Engineer: A tyrosine on one of the target's helices meets CDR1, CDR2 and even the framework of this nanobody. The target is an HPt domain-containing protein from Zunongwangia, possibly just one domain of it.

Target sequence: MEDQSKELAGLHGVLIVHKDYDQVAQLSLFLKEQGFYCHYVKSGLEAIKKFETEEGIKTLIIQENNLPLNAYKTIDYIKTELNKNPYSIVLQESEGTEVIASQKLVPVDQFYLLGDNINILLDNINKQEKSVLKSAKSCCYSVEYLKEISDNSLEFIEESLQLFSASVAKDIGDLYLKVKTKDYEEIRKIAHKIKPSFAMVENFKGVELCDEITYKAKDDDFKKLIEELYSEFVQIQNALKQDYPNLNL

Starting nanobody: QVQLVESGGGLVQAGDSLTLSCAASGRTDRILGMGWFRQHPGKEREFVASIIFIGDTTYYADSVKGRFTISRDDVKNMVYLQMNSLKPEDTAVYYCAASLSILAGYNPGGYDYWGQGTQVTVSS

A model of the two together, with the target as the first chain:
Amino acid sequence: MEDQSKELAGLHGVLIVHKDYDQVAQLSLFLKEQGFYCHYVKSGLEAIKKFETEEGIKTLIIQENNLPLNAYKTIDYIKTELNKNPYSIVLQESEGTEVIASQKLVPVDQFYLLGDNINILLDNINKQEKSVLKSAKSCCYSVEYLKEISDNSLEFIEESLQLFSASVAKDIGDLYLKVKTKDYEEIRKIAHKIKPSFAMVENFKGVELCDEITYKAKDDDFKKLIEELYSEFVQIQNALKQDYPNLNL
Amino acid sequence: QVQLVESGGGLVQAGDSLTLSCAASGRTDRILGMGWFRQHPGKEREFVASIIFIGDTTYYADSVKGRFTISRDDVKNMVYLQMNSLKPEDTAVYYCAASLSILAGYNPGGYDYWGQGTQVTVSS
């Protein structure tokens, strides 16, 4: 396998779409040397298929005037029909290309003139990698409540996060075991007990899942809901490992 | 108590495949995850793969990603390690481990029960 730095950059795959590989070969090589995992396809249709089968494509670099789908139709489809949101860069082949009104409705993140300073392109991709990671972390938990009640005590915040991790992990394990024994009343009690812990770290999807398990779920729903709650916990746990490396997680 | 018994080890050629099995017996009703570790001669045990029973969530060491697959059979209380594209550096004693916690990860300290190990030898 690749070394650790290449694997981390490989989690942020780049799909390059251009009818003529020779025009993007140096860009592809440069990005590979920077540690990105690059995919190449010739058309917007192939790009759509690639997004349907690959989960790790975070950046799309696509030729503006590609056939049979141009860049704008391709980006629109990926964002609206596939519910994917890669950082979208449209490759232009000449300056001063007029943007028609229908194209202004497609959310393109960057235009890049092929042949321009490639380090500008790299800087923007790196900024988005950082922003995506930061946004994902802020979406799954927050310590603003803990800061407020502790007068910004780092020790208090870290102790609370350690307690969150340990106690919620134990309780989710208990939920799984109770599904196996079909002890549905106990499942509702445990979910009710967990809810304040998700509220403390401001993960409101976890709060909603706990409420659904406690008050609304039917017997057949519990397994799936508990798996969803576990998924939320894992996201928080992974973010905490990254943000608070001194914790025993 | 829980007892873990590994099987399926042996001598193979580089490029071959091998499947390790781990049978769990005893008080298995509280196990929440299982994993595989390996120990090269003169080194500490290192993480290979784990499966957390909620949703059969799997984790792999970087050195084995894409080549090894962990799976389980809940009915038989079995966990498997399918090892493809074996390399000489995969030569080690492989240990099965079980955890009473969903936090069982790459750290050996997170596992409550251990098997006796099975030798895998990959010749060039």

Analyst: That is the target's Tyr176, numbering each chain sequentially. The structures and binding effects discussed here are all computed, not measured. Binder Leu32, Phe53 and Ile54 rest against that tyrosine, and Arg72 hydrogen-bonds to it. Nearby, binder Asp74 forms a salt bridge with target Lys180, while CDR3 reaches target Ala169 and Phe233. Each trial edits the template, the best design so far.

Engineer: Does Ile52 to Leu make a better or a worse binder?

Analyst: A far worse one, by prediction. Ile52 in CDR2 lies against target Tyr230, and with leucine no reliable binding pose emerges. The two are equally large and hydrophobic, so the branch near isoleucine's backbone may matter for the fit or the loop's shape.

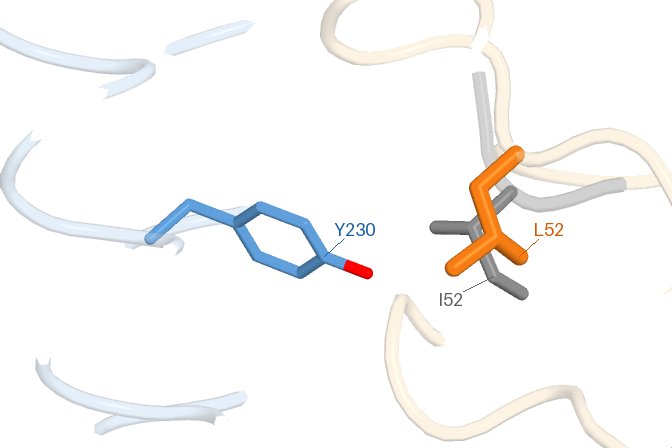
Ile52 to Leu beside Tyr230, with the old side chain gray, the new one orange and target residues blue. In every panel, a dashed line is a polar contact in that particular model; the text follows the consensus of the predictions, so the two can differ.

Engineer: Verdict on Leu32 to Val, Ile54 to Asn and Leu103 to Thr together?

Analyst: Strongly detrimental in the prediction, with no convincing pose. In the template, Leu32 in CDR1 covers target Gly173, Tyr176 and Leu177. Ile54 in CDR2 touches Ile172, Tyr176, Glu227 and Tyr230, and Leu103 in CDR3 meets Ala169 and Phe233. Shorter or more polar replacements probably cover this largely nonpolar surface poorly, though no single edit can be blamed.

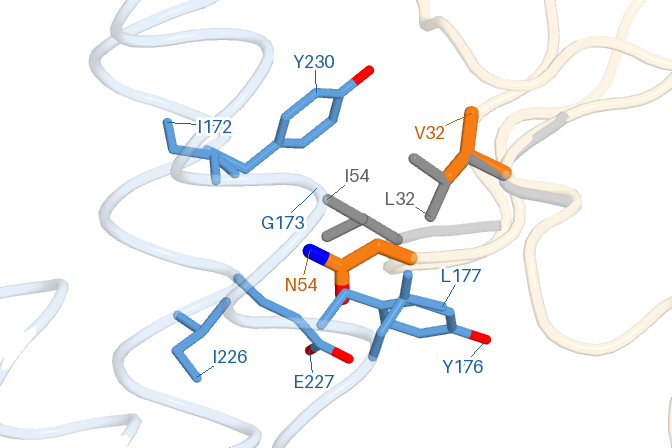
Ile54 to Asn and Leu32 to Val, overlaid on the template's pose near target Ile172, Tyr176, Leu177 and Tyr230.

Engineer: Is binding diminished with Ile54 to Thr alone?

Analyst: Yes, predicted binding falls sharply, and the binder's placement becomes uncertain. Threonine keeps the branching but is shorter and carries a hydroxyl. That likely suits the space between target Ile172 and the two tyrosines poorly.

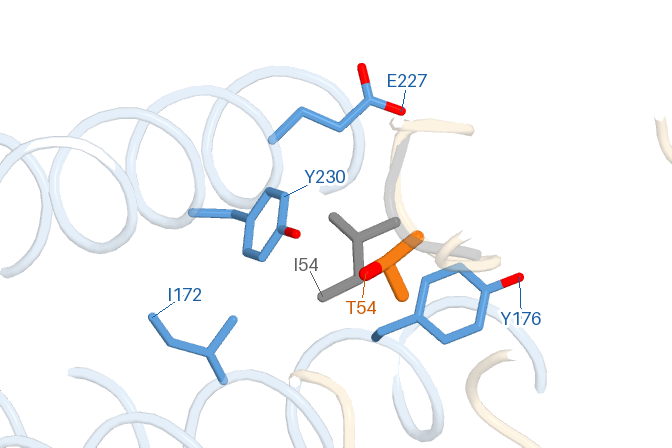
Ile54 to Thr, overlaid on the template's pose among target Ile172, Tyr176, Glu227 and Tyr230.

Engineer: Do Arg30 to Gln, Gly55 to Ala and Tyr59 to Gly improve the binder or worsen it?

Analyst: They are predicted to improve it, and all three enter the template. Position 30 in CDR1 only grazes target Leu177, before and after. In CDR2, Ala55 settles against target Glu227, which glycine hardly reached, while Gly59 gives up the tyrosine's faint contact with Tyr230 and Val234. The added methyl may help, but these edits share the credit.

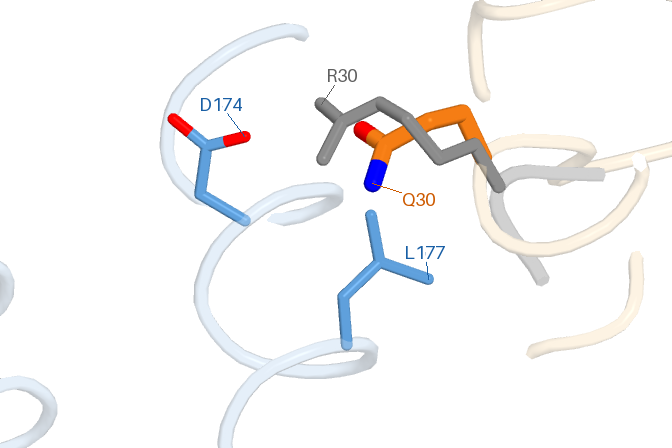
Arg30 to Gln near target Asp174 and Leu177.

Engineer: Your verdict on Leu32 to Asn, Ile54 to Phe and Ile102 to Lys?

Analyst: Very detrimental, as modelled, and no dependable pose remains. Ile102 in CDR3 normally nestles among target Ala169, Ile172, Tyr230 and Phe233, where lysine would risk burying a charge. Asn32 brings polarity to a hydrophobic contact, and Phe54 adds bulk. Any of these could be responsible.

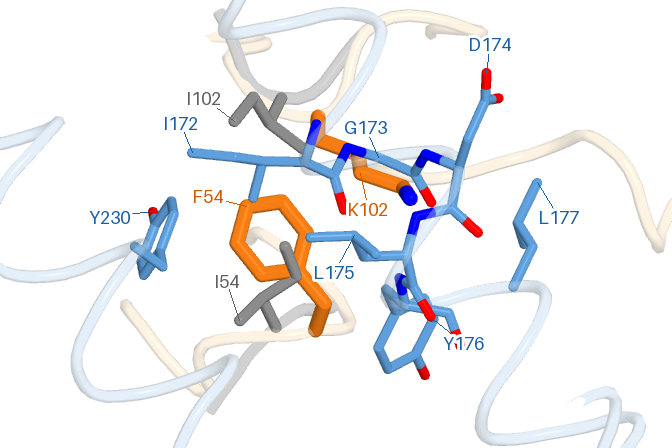
Ile102 to Lys and Ile54 to Phe, overlaid on the template's pose near target Ile172, Tyr176 and Tyr230.

Engineer: Is binding weakened by Gln30 to Arg, Phe53 to His and Ala55 to Gly?

Analyst: Yes, it is expected to weaken. Arg30 still just brushes target Leu177, and Gly55 loses most of the contact with Glu227. His53 in CDR2 stays against Tyr176, but with a smaller, more polar ring. The binder's unedited Ile54 also slips off target Ile172. CDR2 seems to sit less snugly, though the reversals and the histidine cannot be separated.

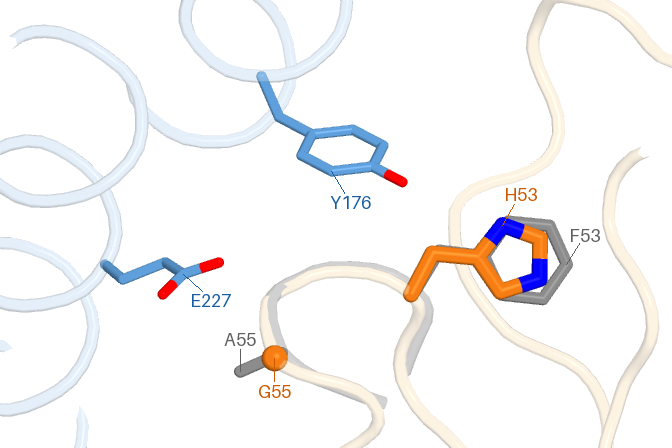
Phe53 to His and Ala55 to Gly beside target Tyr176 and Glu227.

Engineer: Is the binder better or worse with Leu103 to Phe?

Analyst: Worse, computationally. Phenylalanine keeps leucine's contacts with target Ala169 and Phe233 and also reaches Gln237. The contacts do not explain the loss, and touching more of the target is no guarantee of a better fit.

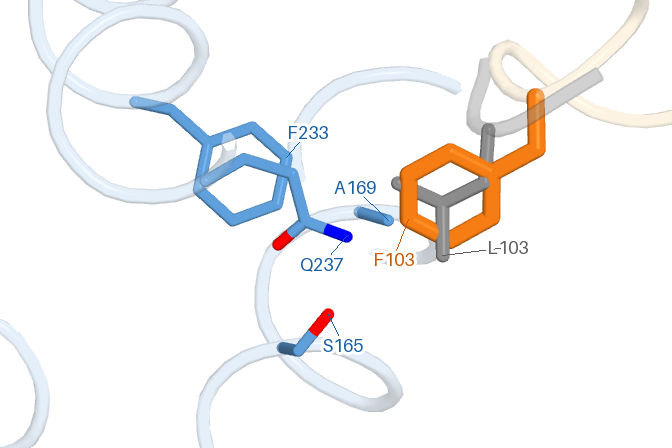
Leu103 to Phe among target Ser165, Ala169, Phe233 and Gln237.

Engineer: Verdict on Phe53 to Met, Ile54 to Tyr and Ile102 to Tyr?

Analyst: Predicted to be highly detrimental. The binder has no trustworthy placement. Methionine removes the ring that lay against target Tyr176, and both isoleucines that touched target Ile172 become bulky aromatics. Crowding is plausible, but the culprit is unresolved.

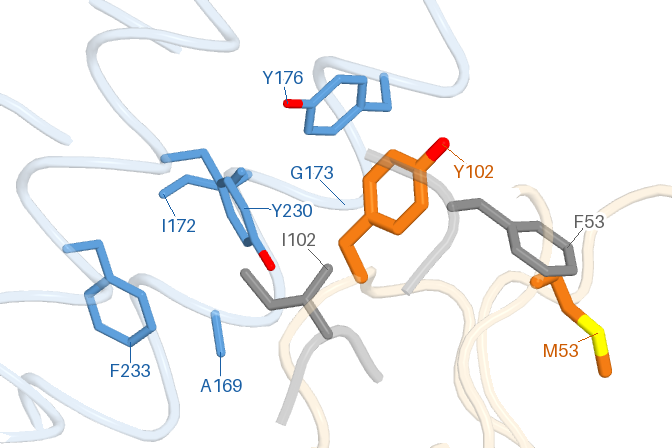
Ile102 to Tyr and Phe53 to Met near target Ala169, Ile172, Tyr176, Tyr230 and Phe233.

Engineer: Does Ile102 to Tyr diminish binding by itself?

Analyst: Yes, severely in the prediction, again without a credible pose. This edit alone is therefore enough for a large loss. The space bounded by target Ala169, Ile172, Tyr230 and Phe233 probably cannot accommodate a rigid ring tipped with a hydroxyl.

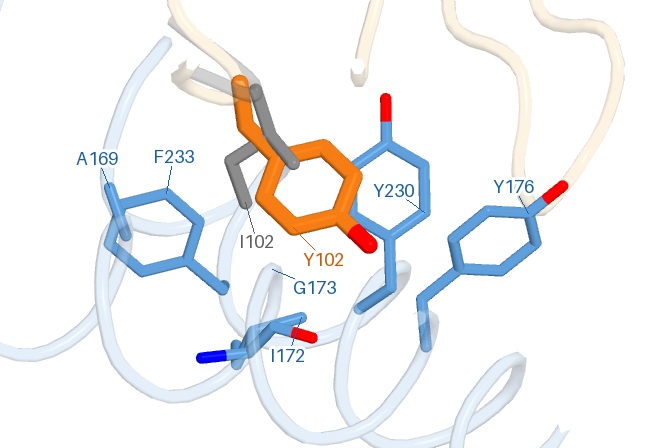
Ile102 to Tyr, overlaid on the template's pose among target Ala169, Ile172, Tyr230 and Phe233.

Engineer: And Ile54 to Gln, a better binder or a worse one?

Analyst: Much worse, as computed, with no well-defined complex. Glutamine has the reach that threonine lacks, but brings an amide to the nonpolar surfaces of target Ile172, Tyr176 and Tyr230. Together with the aromatic variants, this suggests that the position needs both hydrophobicity and a compact shape.

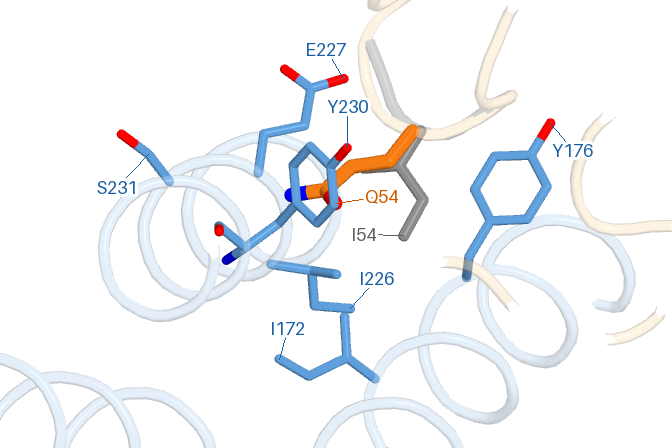
Ile54 to Gln, overlaid on the template's pose near target Ile172, Tyr176, Glu227 and Tyr230.

Engineer: What is the verdict on Leu32 to Met, Leu103 to Arg and Tyr106 to Asp?

Analyst: Detrimental, by prediction. Met32 keeps leucine's partners on the target. Arg103 still meets Ala169 and Phe233, adds Ala166 and hydrogen-bonds to Ser165. Asp106 in CDR3 drops a marginal contact with target Lys241, and binder Ile54 loses Ile172. The new bond may not repay the cost of placing a charge beside nonpolar residues, though the other edits could also contribute.

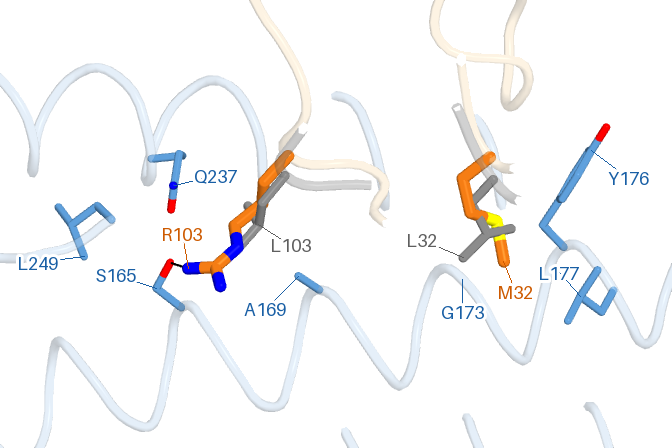
Leu103 to Arg and Leu32 to Met near target Ser165, Ala169, Gly173, Tyr176 and Leu177.

Engineer: Is binding reduced in the Thr57 to Asn variant?

Analyst: No, it is predicted to be enhanced, and Asn57 joins the template. Threonine at this CDR2 position simply leans on target Tyr230. Asparagine keeps that contact and adds a hydrogen bond to the same residue. The gain likely comes from adding a polar link without sacrificing packing.

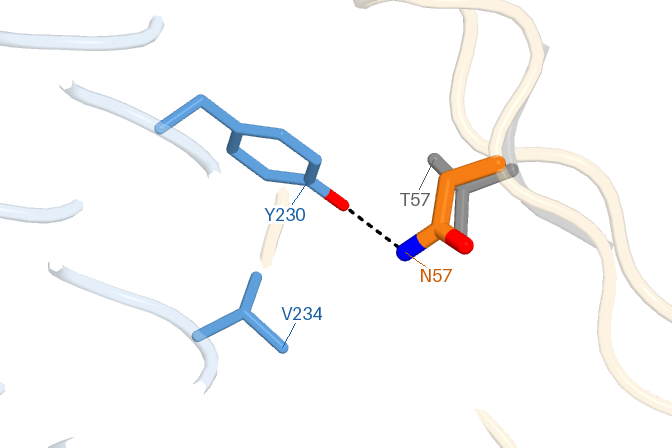
Thr57 to Asn beside target Tyr230 and Val234.

Engineer: Do Leu32 to Ile, Phe53 to Val and Ala55 to Trp give a better or a worse binder?

Analyst: One expected to be far worse, with its pose left in doubt. Ile32 changes the branching over target Gly173, Val53 takes a ring away from Tyr176, and Trp55 puts great bulk where a methyl met Glu227. All are hydrophobic, so shape is the likely problem, though which edit matters most is unclear.

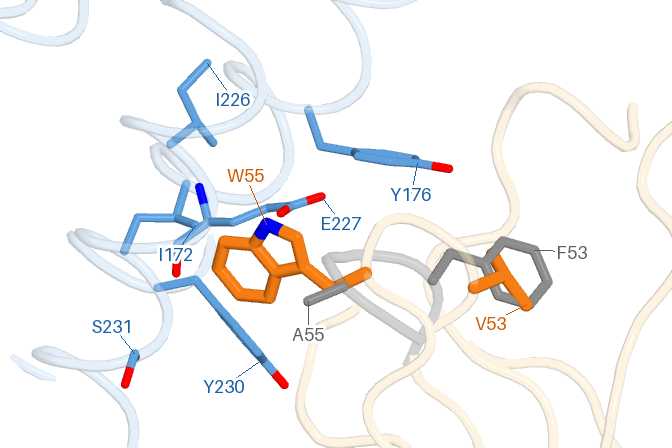
Ala55 to Trp and Phe53 to Val, overlaid on the template's pose near target Tyr176, Glu227 and Tyr230.

Engineer: Verdict on Ile102 to Leu?

Analyst: Detrimental in the model, although a pose survives. Leucine keeps target Ala169, Ile172 and Tyr230 but trades Phe233 for Gly173. Elsewhere, binder Ile54 leaves Ile172, Arg72 loses its hydrogen bond to Tyr176, and Asp74 loses its salt bridge with Lys180. Moving one branch seems to shift how the whole nanobody sits.

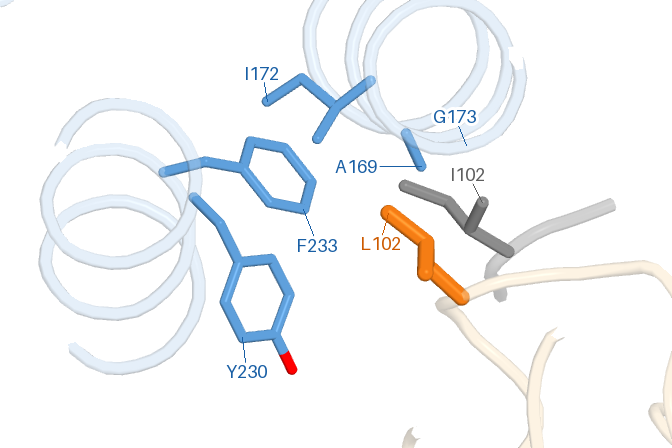
Ile102 to Leu among target Ala169, Ile172, Gly173, Tyr230 and Phe233.

Engineer: Which design comes out best overall?

Analyst: The one carrying Arg30 to Gln, Gly55 to Ala, Thr57 to Asn and Tyr59 to Gly. It is predicted to bind better than the starting nanobody, with moderate confidence in its interface.

Final sequence: QVQLVESGGGLVQAGDSLTLSCAASGRTDQILGMGWFRQHPGKEREFVASIIFIADNTGYADSVKGRFTISRDDVKNMVYLQMNSLKPEDTAVYYCAASLSILAGYNPGGYDYWGQGTQVTVSS

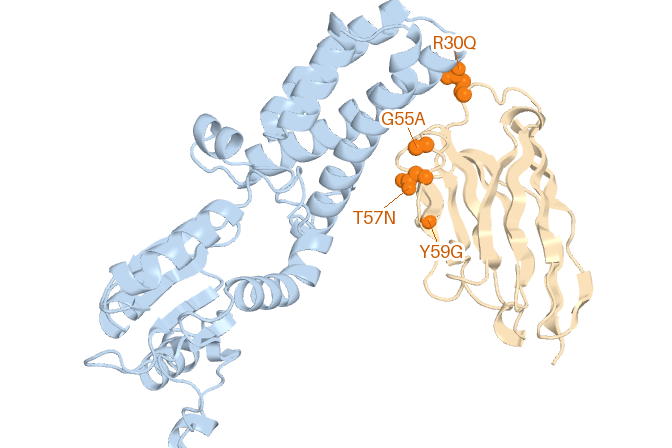
The final complex, with the target pale blue, the binder pale orange and side chains that differ from the start as orange spheres.

Engineer: So what does this target want from a binder?

Analyst: The predictions favor closely fitted hydrophobic side chains against its helices. That means isoleucine at binder positions 52, 54 and 102, around target Ile172 and Tyr230, and leucine at 103 against Ala169 and Phe233. Leu32 and Phe53 beside Tyr176 are also worth keeping, though they were only changed in combinations.

Polar groups are favored where they have partners: Asn57 with target Tyr230, and the unedited Arg72 and Asp74 with Tyr176 and Lys180. Gln30, Ala55 and Gly59 are supported as a set. Avoid polar or aromatic replacements at 54 and 102 and extra bulk at 103, and do not assume that leucine can stand in for isoleucine.